One aspartate stands out at this site, a negative charge on a helical surface rich in tryptophan and leucine. It belongs to a DUF4913 domain-containing protein from an unclassified Streptomyces, and the binder is a nanobody. Nothing here is measured in a lab: the structures are computed, and each effect is judged from a model's assessment of the interface.

Target, possibly one domain of the protein: MEGSAYAHSLRQLTLWTHHVLLPVYGREVTSAAPWCARWWEHPEAVALLHGLWLAWGDLTGPGSTMTGPANWHRDYLYNVLDHLRAPQGPFAGCKPNTHRPKESPTVAAVDPFGPVPPPA

Starting nanobody: QVQLVESGGGLVQPGGSLRLSCAASGFSISDASIGWYRQAPGKQRELVARFITPLFKRYADSVKGRFTISGDNAKNTVYLQMNSLKPEDTAVYYCNAKVNSPDSPFIWLAYWGQGTQVTVSS

In silico complex, binder last:
């Protein structure tokens, strides 16, 4: 079931984030480099961290090359952290103990190509 | 029990197209990095493409612009669309998955399919 599979995946990601990512790569939280303690409440952060965690397994797990860990840092880690911690990124406005939900931009009711017909 | 079942290989003329499928069971593809490797006779197995998430995909330089990897979570399947095929694409194509262990977020396990032959020739 998608709900329980999601909850399991999120639990595994949370354990990795809190026990590997943040202890090793976490930095002081400031308004110029924010981090939300409730990062799982930010869907963009969840999507990026999930990809980062899977890339970790891909590049450092079984059968990886000796350059896998370096490639993970270069190709995934720094780009993801730079994006997440940007002053206007997904954690903007969050304080160390205060989560601020983000408002989505207004989305048009119709796209420029019109409605897609439903499948047969 | 983890299983990867490849399909979609075959014989095709140069310039043709094929779509490979890697159907996974025993784990969710959203908890894995899944990709394709290929091995031609007398050559080492080489990475073709990896699907980590829709945001994070990798391609070998030799296939960029011609091959597209994608995932379908509902079917728990990863696809490799191969267009503009060349004779040098001839190889056995293997699906590989790196899956997070259910026992630890820090442990990854690797699984291989049995392979599917792709032959590009006149």
């Amino acid at each position: 079931m998608e709900g329980s599979a999601y909850a399991h995946s999120l639990r595994q990601l949370t354990l990795w984030t809190h026990h590997v990512l943040l202890p090793v790569y976490g930095r002081e939280v400031t308004s110029a480099a924010p981090w939300c303690a409730r990062w799982w409440e930010h869907p963009e952060a969840v999507a990026l961290l999930h990809g980062l965690w899977l890339a970790w397994g891909d590049l450092t797990g079984p059968g990886s090359t000796m350059t896998g860990p370096a490639n993970w840092h270069r190709d995934y880690l720094y780009n993801v952290l730079d994006h997440l911690r940007a002053p206007q990124g997904p954690f903007a406005g969050c304080k160390p103990n205060t989560h601020r939900p983000k408002e989505s931009p207004t989305v048009a009711a119709v796209d420029p190509f019109g409605p897609v017909p439903p499948p047969a | 029990q983890v299983q990867l079942v490849e399909s979609g290989g075959g014989l095709v003329q140069p310039g043709g197209s094929l779509r490979l499928s890697c159907a996974a069971s025993g784990f969710s593809i959203s908890d894995a990095s899944i990709g394709w490797y290929r091995q031609a006779p007398g050559k080492q197995r080489e990475l073709v493409a990896r699907f980590i998430t829709p945001l994070f995909k990798r391609y070998a330089d030799s296939v960029k612009g011609r091959f597209t990897i994608s995932g379908d979570n509902a079917k728990n399947t990863v696809y490799l669309q191969m267009n503009s095929l060349k004779p040098e694409d001839t190889a056995v194509y293997y699906c590989n998955a790196k899956v997070n262990s259910p026992d630890s977020p820090f442990i990854w396990l690797a699984y291989w399919g049995q392979g599917t032959q792709v032959t590009v020739s006149s």

Numbering runs sequentially along each chain rather than following an antibody scheme. The aspartate is target Asp58, initially met by binder Ser33, Arg50, Arg58 and Lys98. Every round mutates the current lead, beginning with the starting nanobody, and is compared with it.

## Round 1: Position 105

Pro105 to Leu, in CDR3, leaves predicted affinity about the same. Proline packs against target Gln12 and Leu15, and its backbone hydrogen-bonds to target Trp53. Leucine keeps the packing and reaches target Trp16, but loses that bond, while binder Phe106 loses contact with Trp16. Gains and losses may cancel, and proline stays.

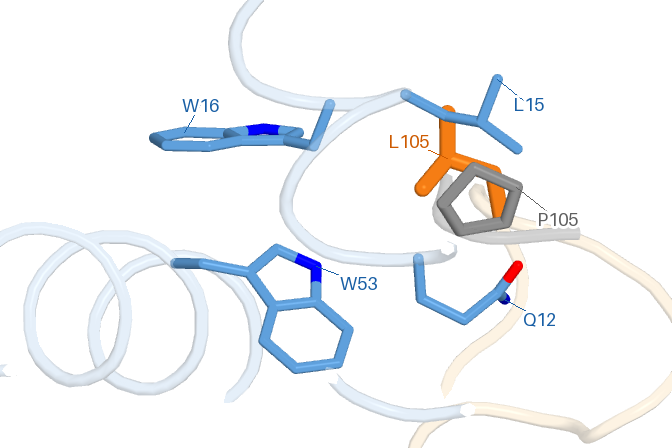
Pro105 to Leu beside target Gln12, Leu15, Trp16 and Trp53, with the old side chain gray, the new one orange and target residues blue. In every panel, a dashed line is a polar contact in that particular model; only those that persist from model to model count as bonds in the text.

## Round 2: Position 33

With Ser33 to Lys, in CDR1, the nanobody is predicted to bind far worse. Serine sits against target Asp58 and hydrogen-bonds to it. Lysine offers a complementary charge, yet the model cannot place the variant reliably. The likely reason is too little room for a long side chain, and the lead keeps serine.

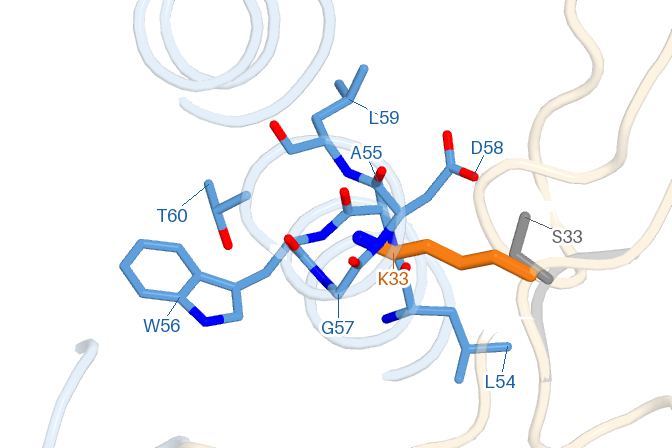
Ser33 to Lys, superimposed on the lead's pose, near target Leu54, Asp58 and Leu59.

## Round 3: Position 109

Leu109 to Trp, in CDR3, makes no appreciable difference to predicted binding. Both side chains only graze target Pro62, so the larger ring apparently finds little to cover. Binder Pro105 and Trp108 pick up some packing, but the mutation is not kept.

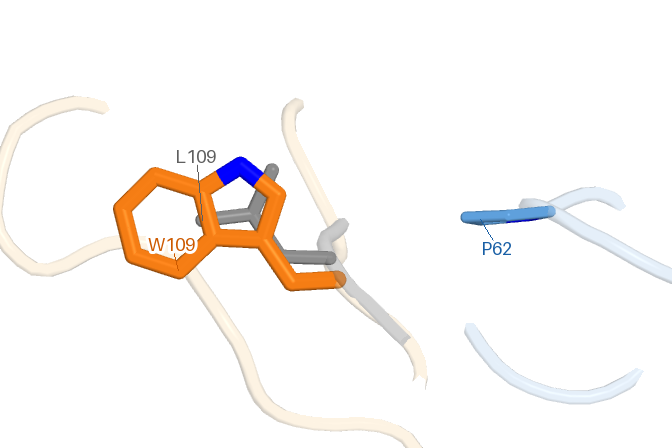
Leu109 to Trp beside target Pro62.

## Round 4: Positions 31 and 110

Asp31 to Asn in CDR1 and Ala110 to Val in CDR3 together give a better predicted binder. Asparagine drops a negative charge while keeping the hydrogen bond to target Ser9. Valine, like alanine, rests on target Pro62, but offers more nonpolar surface.

Elsewhere, binder Lys98 trades a hydrogen bond to the backbone of target Pro62 for a salt bridge with target Asp58. The backbone of binder Pro102 bonds to target His8, and binder Pro105 packs against target Trp53. These shifts may explain the gain, though neither mutation can be credited alone. Both enter the current lead.

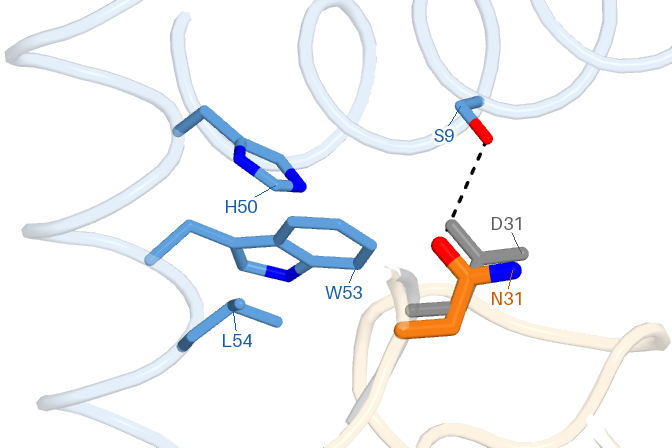
Asp31 to Asn with target Ser9, His50, Trp53 and Leu54.

## Round 5: Position 106

Predicted affinity holds steady with Phe106 to Ile, in CDR3. Phenylalanine lies against target Trp16 and Val20, whereas isoleucine touches target Trp56 instead, and binder Pro105 takes over contact with Trp16. This hydrophobic patch seems to accept more than one arrangement. The lead is unchanged.

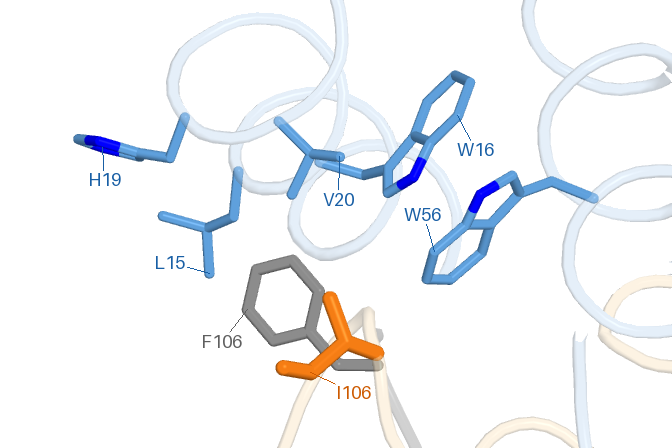
Phe106 to Ile among target Trp16, Val20 and Trp56.

## Round 6: Positions 53 and 56

The CDR2 pair Thr53 to Tyr and Phe56 to Asp is predicted to bind worse. Threonine only brushes the target, and tyrosine finds no stable partner. Phenylalanine covers target Gly51, Tyr76 and Val80, while aspartate retains only Tyr76, adding a hydrogen bond to it. Putting a charge on this largely nonpolar surface is a plausible cost, although the tyrosine may contribute. Neither is kept.

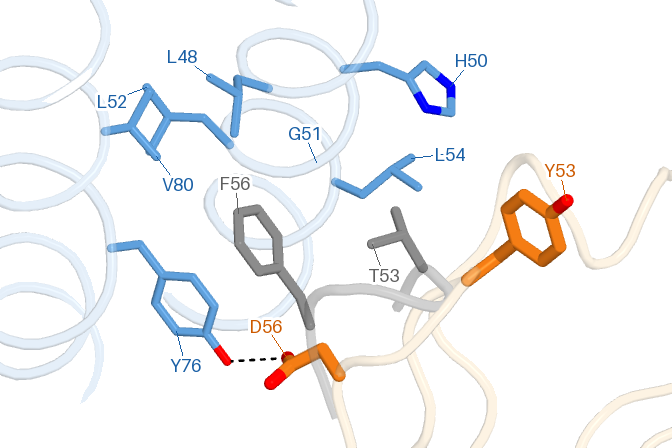
Phe56 to Asp and Thr53 to Tyr near target His50, Gly51, Tyr76 and Val80.

## Round 7: Position 56

Phe56 to Thr, on its own, makes a much poorer predicted binder. The model no longer settles on a trustworthy complex, so there are no new contacts to read. Like aspartate, threonine is small and polar, which suggests that target Gly51, Tyr76 and Val80 need a broad nonpolar partner. Phenylalanine remains.

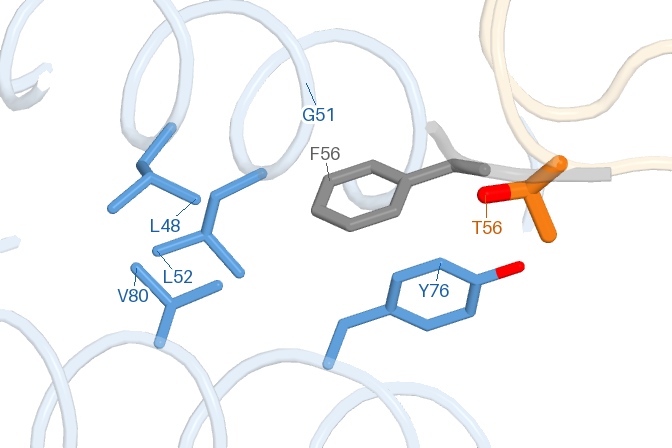
Phe56 to Thr with target Leu48, Gly51, Tyr76 and Val80.

## Round 8: Positions 30 and 33

When Ser30 to Val is combined with Ser33 to Asp in CDR1, predicted affinity falls sharply. In the lead, the backbone of Ser30 bonds to target His50, and Ser33 bonds to target Asp58. The variant has no dependable pose. An aspartate at 33 would bring extra bulk and a like charge next to Asp58, making it the likelier cause, but valine's part is not isolated. Both are discarded.

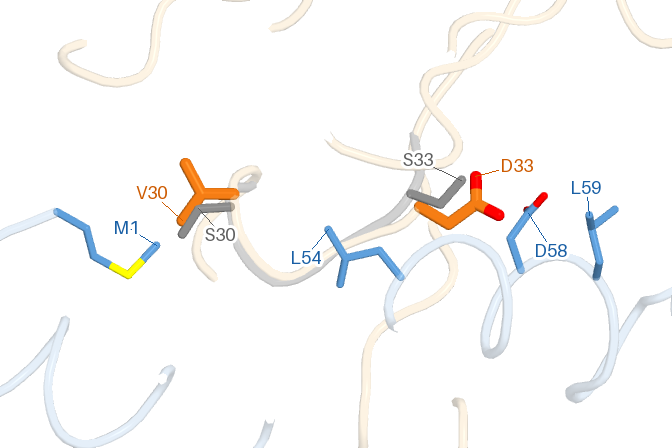
Ser30 to Val and Ser33 to Asp, overlaid on the lead's pose, with target Met1, Leu54, Asp58 and Leu59.

## Round 9: Position 30

Ser30 to Phe is predicted to bind better. The backbone hydrogen bond to target His50 survives, and the ring adds packing against target Tyr6, Ser9 and His50. A larger hydrophobic side chain probably suits this partly aromatic surface, which serine leaves uncovered. Phe30 joins the current lead.

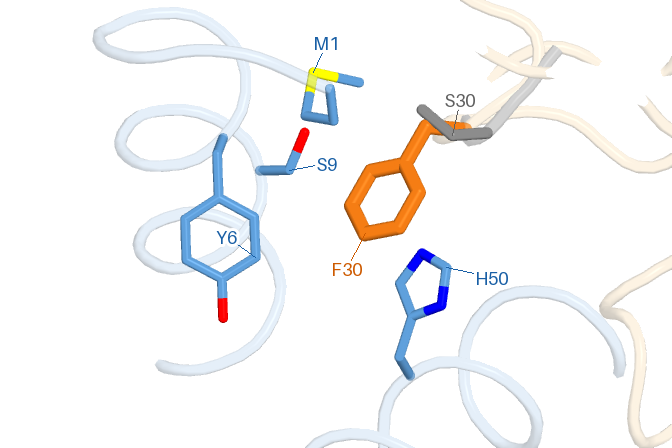
Ser30 to Phe beside target Tyr6, Ser9 and His50.

## Round 10: Position 106

After Phe106 to Leu, the design is neither a better nor a poorer predicted binder. In this lead, phenylalanine touches target Trp16, Val20 and Trp56, and leucine retains only Trp56. As with isoleucine, losing contacts costs little, suggesting that the ring is dispensable among hydrophobic options. The lead still carries Phe106.

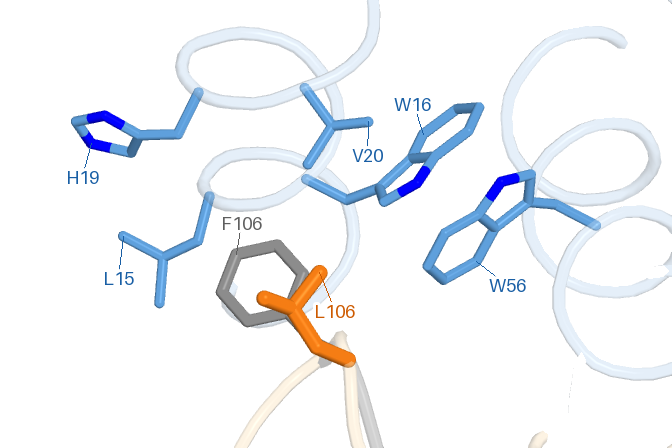
Phe106 to Leu among target Trp16, Val20 and Trp56.

## Round 11: Positions 30, 109 and 110

Predicted affinity falls with the combination of Phe30 to Asp, Leu109 to Asp and Val110 to Ser. Asp30 keeps the backbone bond to target His50 but gives up the ring's packing. Ser110 hardly reaches target Pro62, and position 109 has no consistent contact before or after. Lost hydrophobic surface, added negative charge or both could be responsible. All three mutations are dropped.

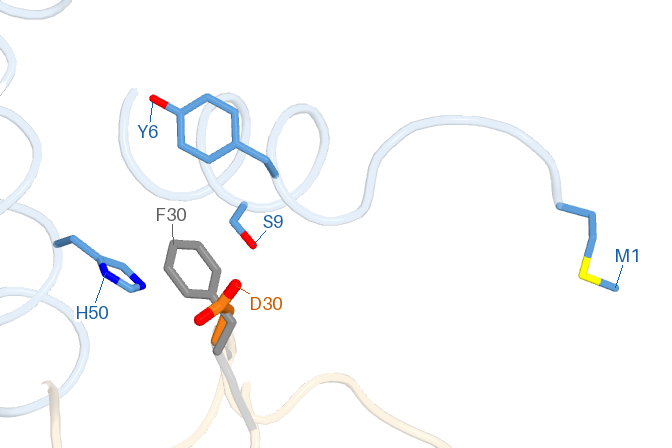
Phe30 to Asp beside target Tyr6, Ser9 and His50.

## Round 12: Positions 54, 107 and 108

Pro54 to Ser in CDR2, with Ile107 to Thr and Trp108 to Phe in CDR3, yields a better predicted binder. Positions 54 and 107 make no lasting contact with the target in either form. Phe108 keeps tryptophan's packing against target Trp53, Leu54 and Gly57, and adds target Trp56.

CDR2 also gains packing, with binder Ile52, Leu55 and Phe56 reaching target Gly51, Ala47 and Leu48, respectively. The smaller ring may seat better, or removing proline may let CDR2 adjust, but the effects cannot be separated. All three mutations are carried forward.

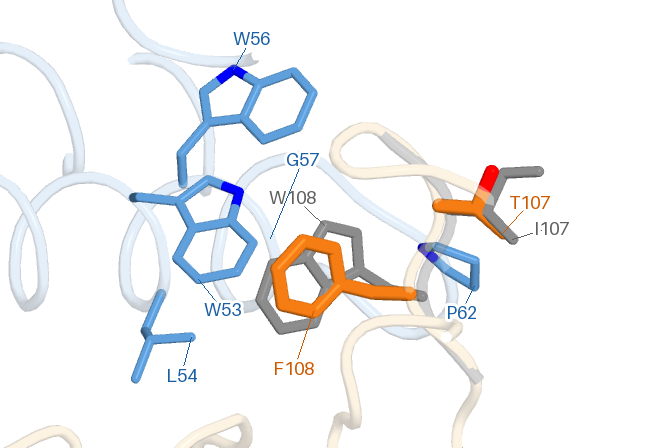
Trp108 to Phe and Ile107 to Thr near target Trp53, Leu54, Trp56 and Gly57.

## Round 13: Position 33

Ser33 to Glu is predicted to bind far worse. Serine's hydroxyl suits target Asp58, whereas glutamate would be expected to repel it, and no reliable complex emerges. Since positively charged lysine also fares badly here, charge alone is an incomplete explanation, and limited space fits all three replacements. Serine is retained.

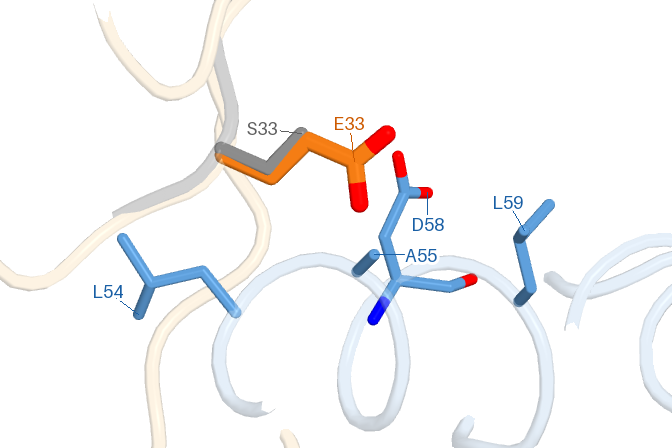
Ser33 to Glu, superimposed on the lead's pose, near target Leu54, Ala55, Asp58 and Leu59.

## Round 14: Positions 31 and 98

Asn31 to Asp, together with Lys98 to Thr in CDR3, brings a steep fall in predicted affinity. Position 31 still hydrogen-bonds to target Ser9. Threonine touches and hydrogen-bonds to target Asp58 but cannot replace lysine's salt bridge, and binder Arg50 also loses its packing there. Weaker charge pairing is a likely cause, although the restored Asp31 may share the blame. The lead stands.

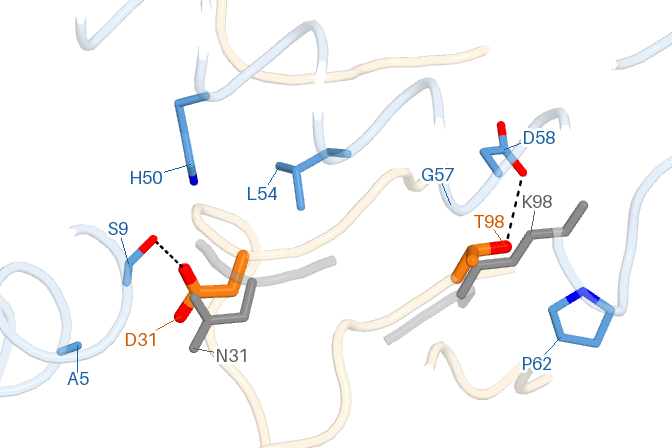
Lys98 to Thr and Asn31 to Asp with target Ser9, His50, Asp58 and Pro62.

## Round 15: Position 30

With Phe30 to Leu, predicted binding is essentially unchanged. Leucine preserves the backbone bond to target His50 but lacks the ring's packing against target Tyr6, Ser9 and His50, while binder Thr53 gains contact with His50. The contacts do not fully explain the tie, though hydrophobic bulk may matter more than aromaticity. Phe30 stays.

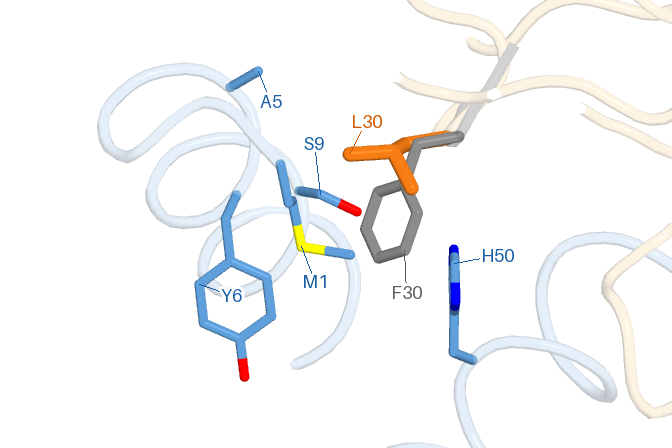
Phe30 to Leu beside target Tyr6, Ser9 and His50.

## The resulting design

The best design overall is the lead from round 12: QVQLVESGGGLVQPGGSLRLSCAASGFSIFNASIGWYRQAPGKQRELVARFITSLFKRYADSVKGRFTISGDNAKNTVYLQMNSLKPEDTAVYYCNAKVNSPDSPFTFLVYWGQGTQVTVSS

It differs from the start by Ser30 to Phe, Asp31 to Asn, Pro54 to Ser, Ile107 to Thr, Trp108 to Phe and Ala110 to Val. It is predicted to bind far better than the starting nanobody, and its interface is modelled with confidence.

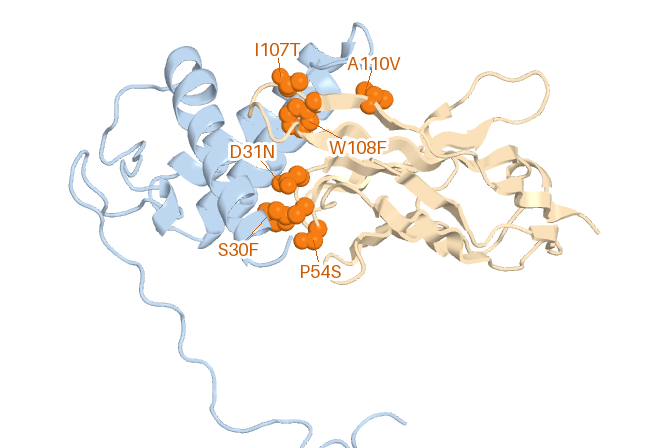
The final complex, with the target pale blue, the binder pale orange and side chains that differ from the start as orange spheres.

## What this target wants

Around target Asp58, the predictions favor a small hydrogen-bonding serine at binder position 33, with positive charge supplied by Arg50 and Lys98. They also favor hydrophobic cover nearby: Phe56 over target Gly51, Tyr76 and Val80, and Phe or Leu at 30 beside target His50. Binder Asn31, Phe108 and Val110 belong to favored combinations, though their individual worth is unresolved. Position 105 tolerates Pro or Leu, and 106 accepts Phe, Ile or Leu, while extra bulk at 109 adds nothing evident.

The predictions argue most clearly against larger, charged residues at 33 and small polar ones at 56. On the weaker evidence of combined mutations, they also disfavor removing the charge at 98 or making positions 30, 109 and 110 polar or acidic together.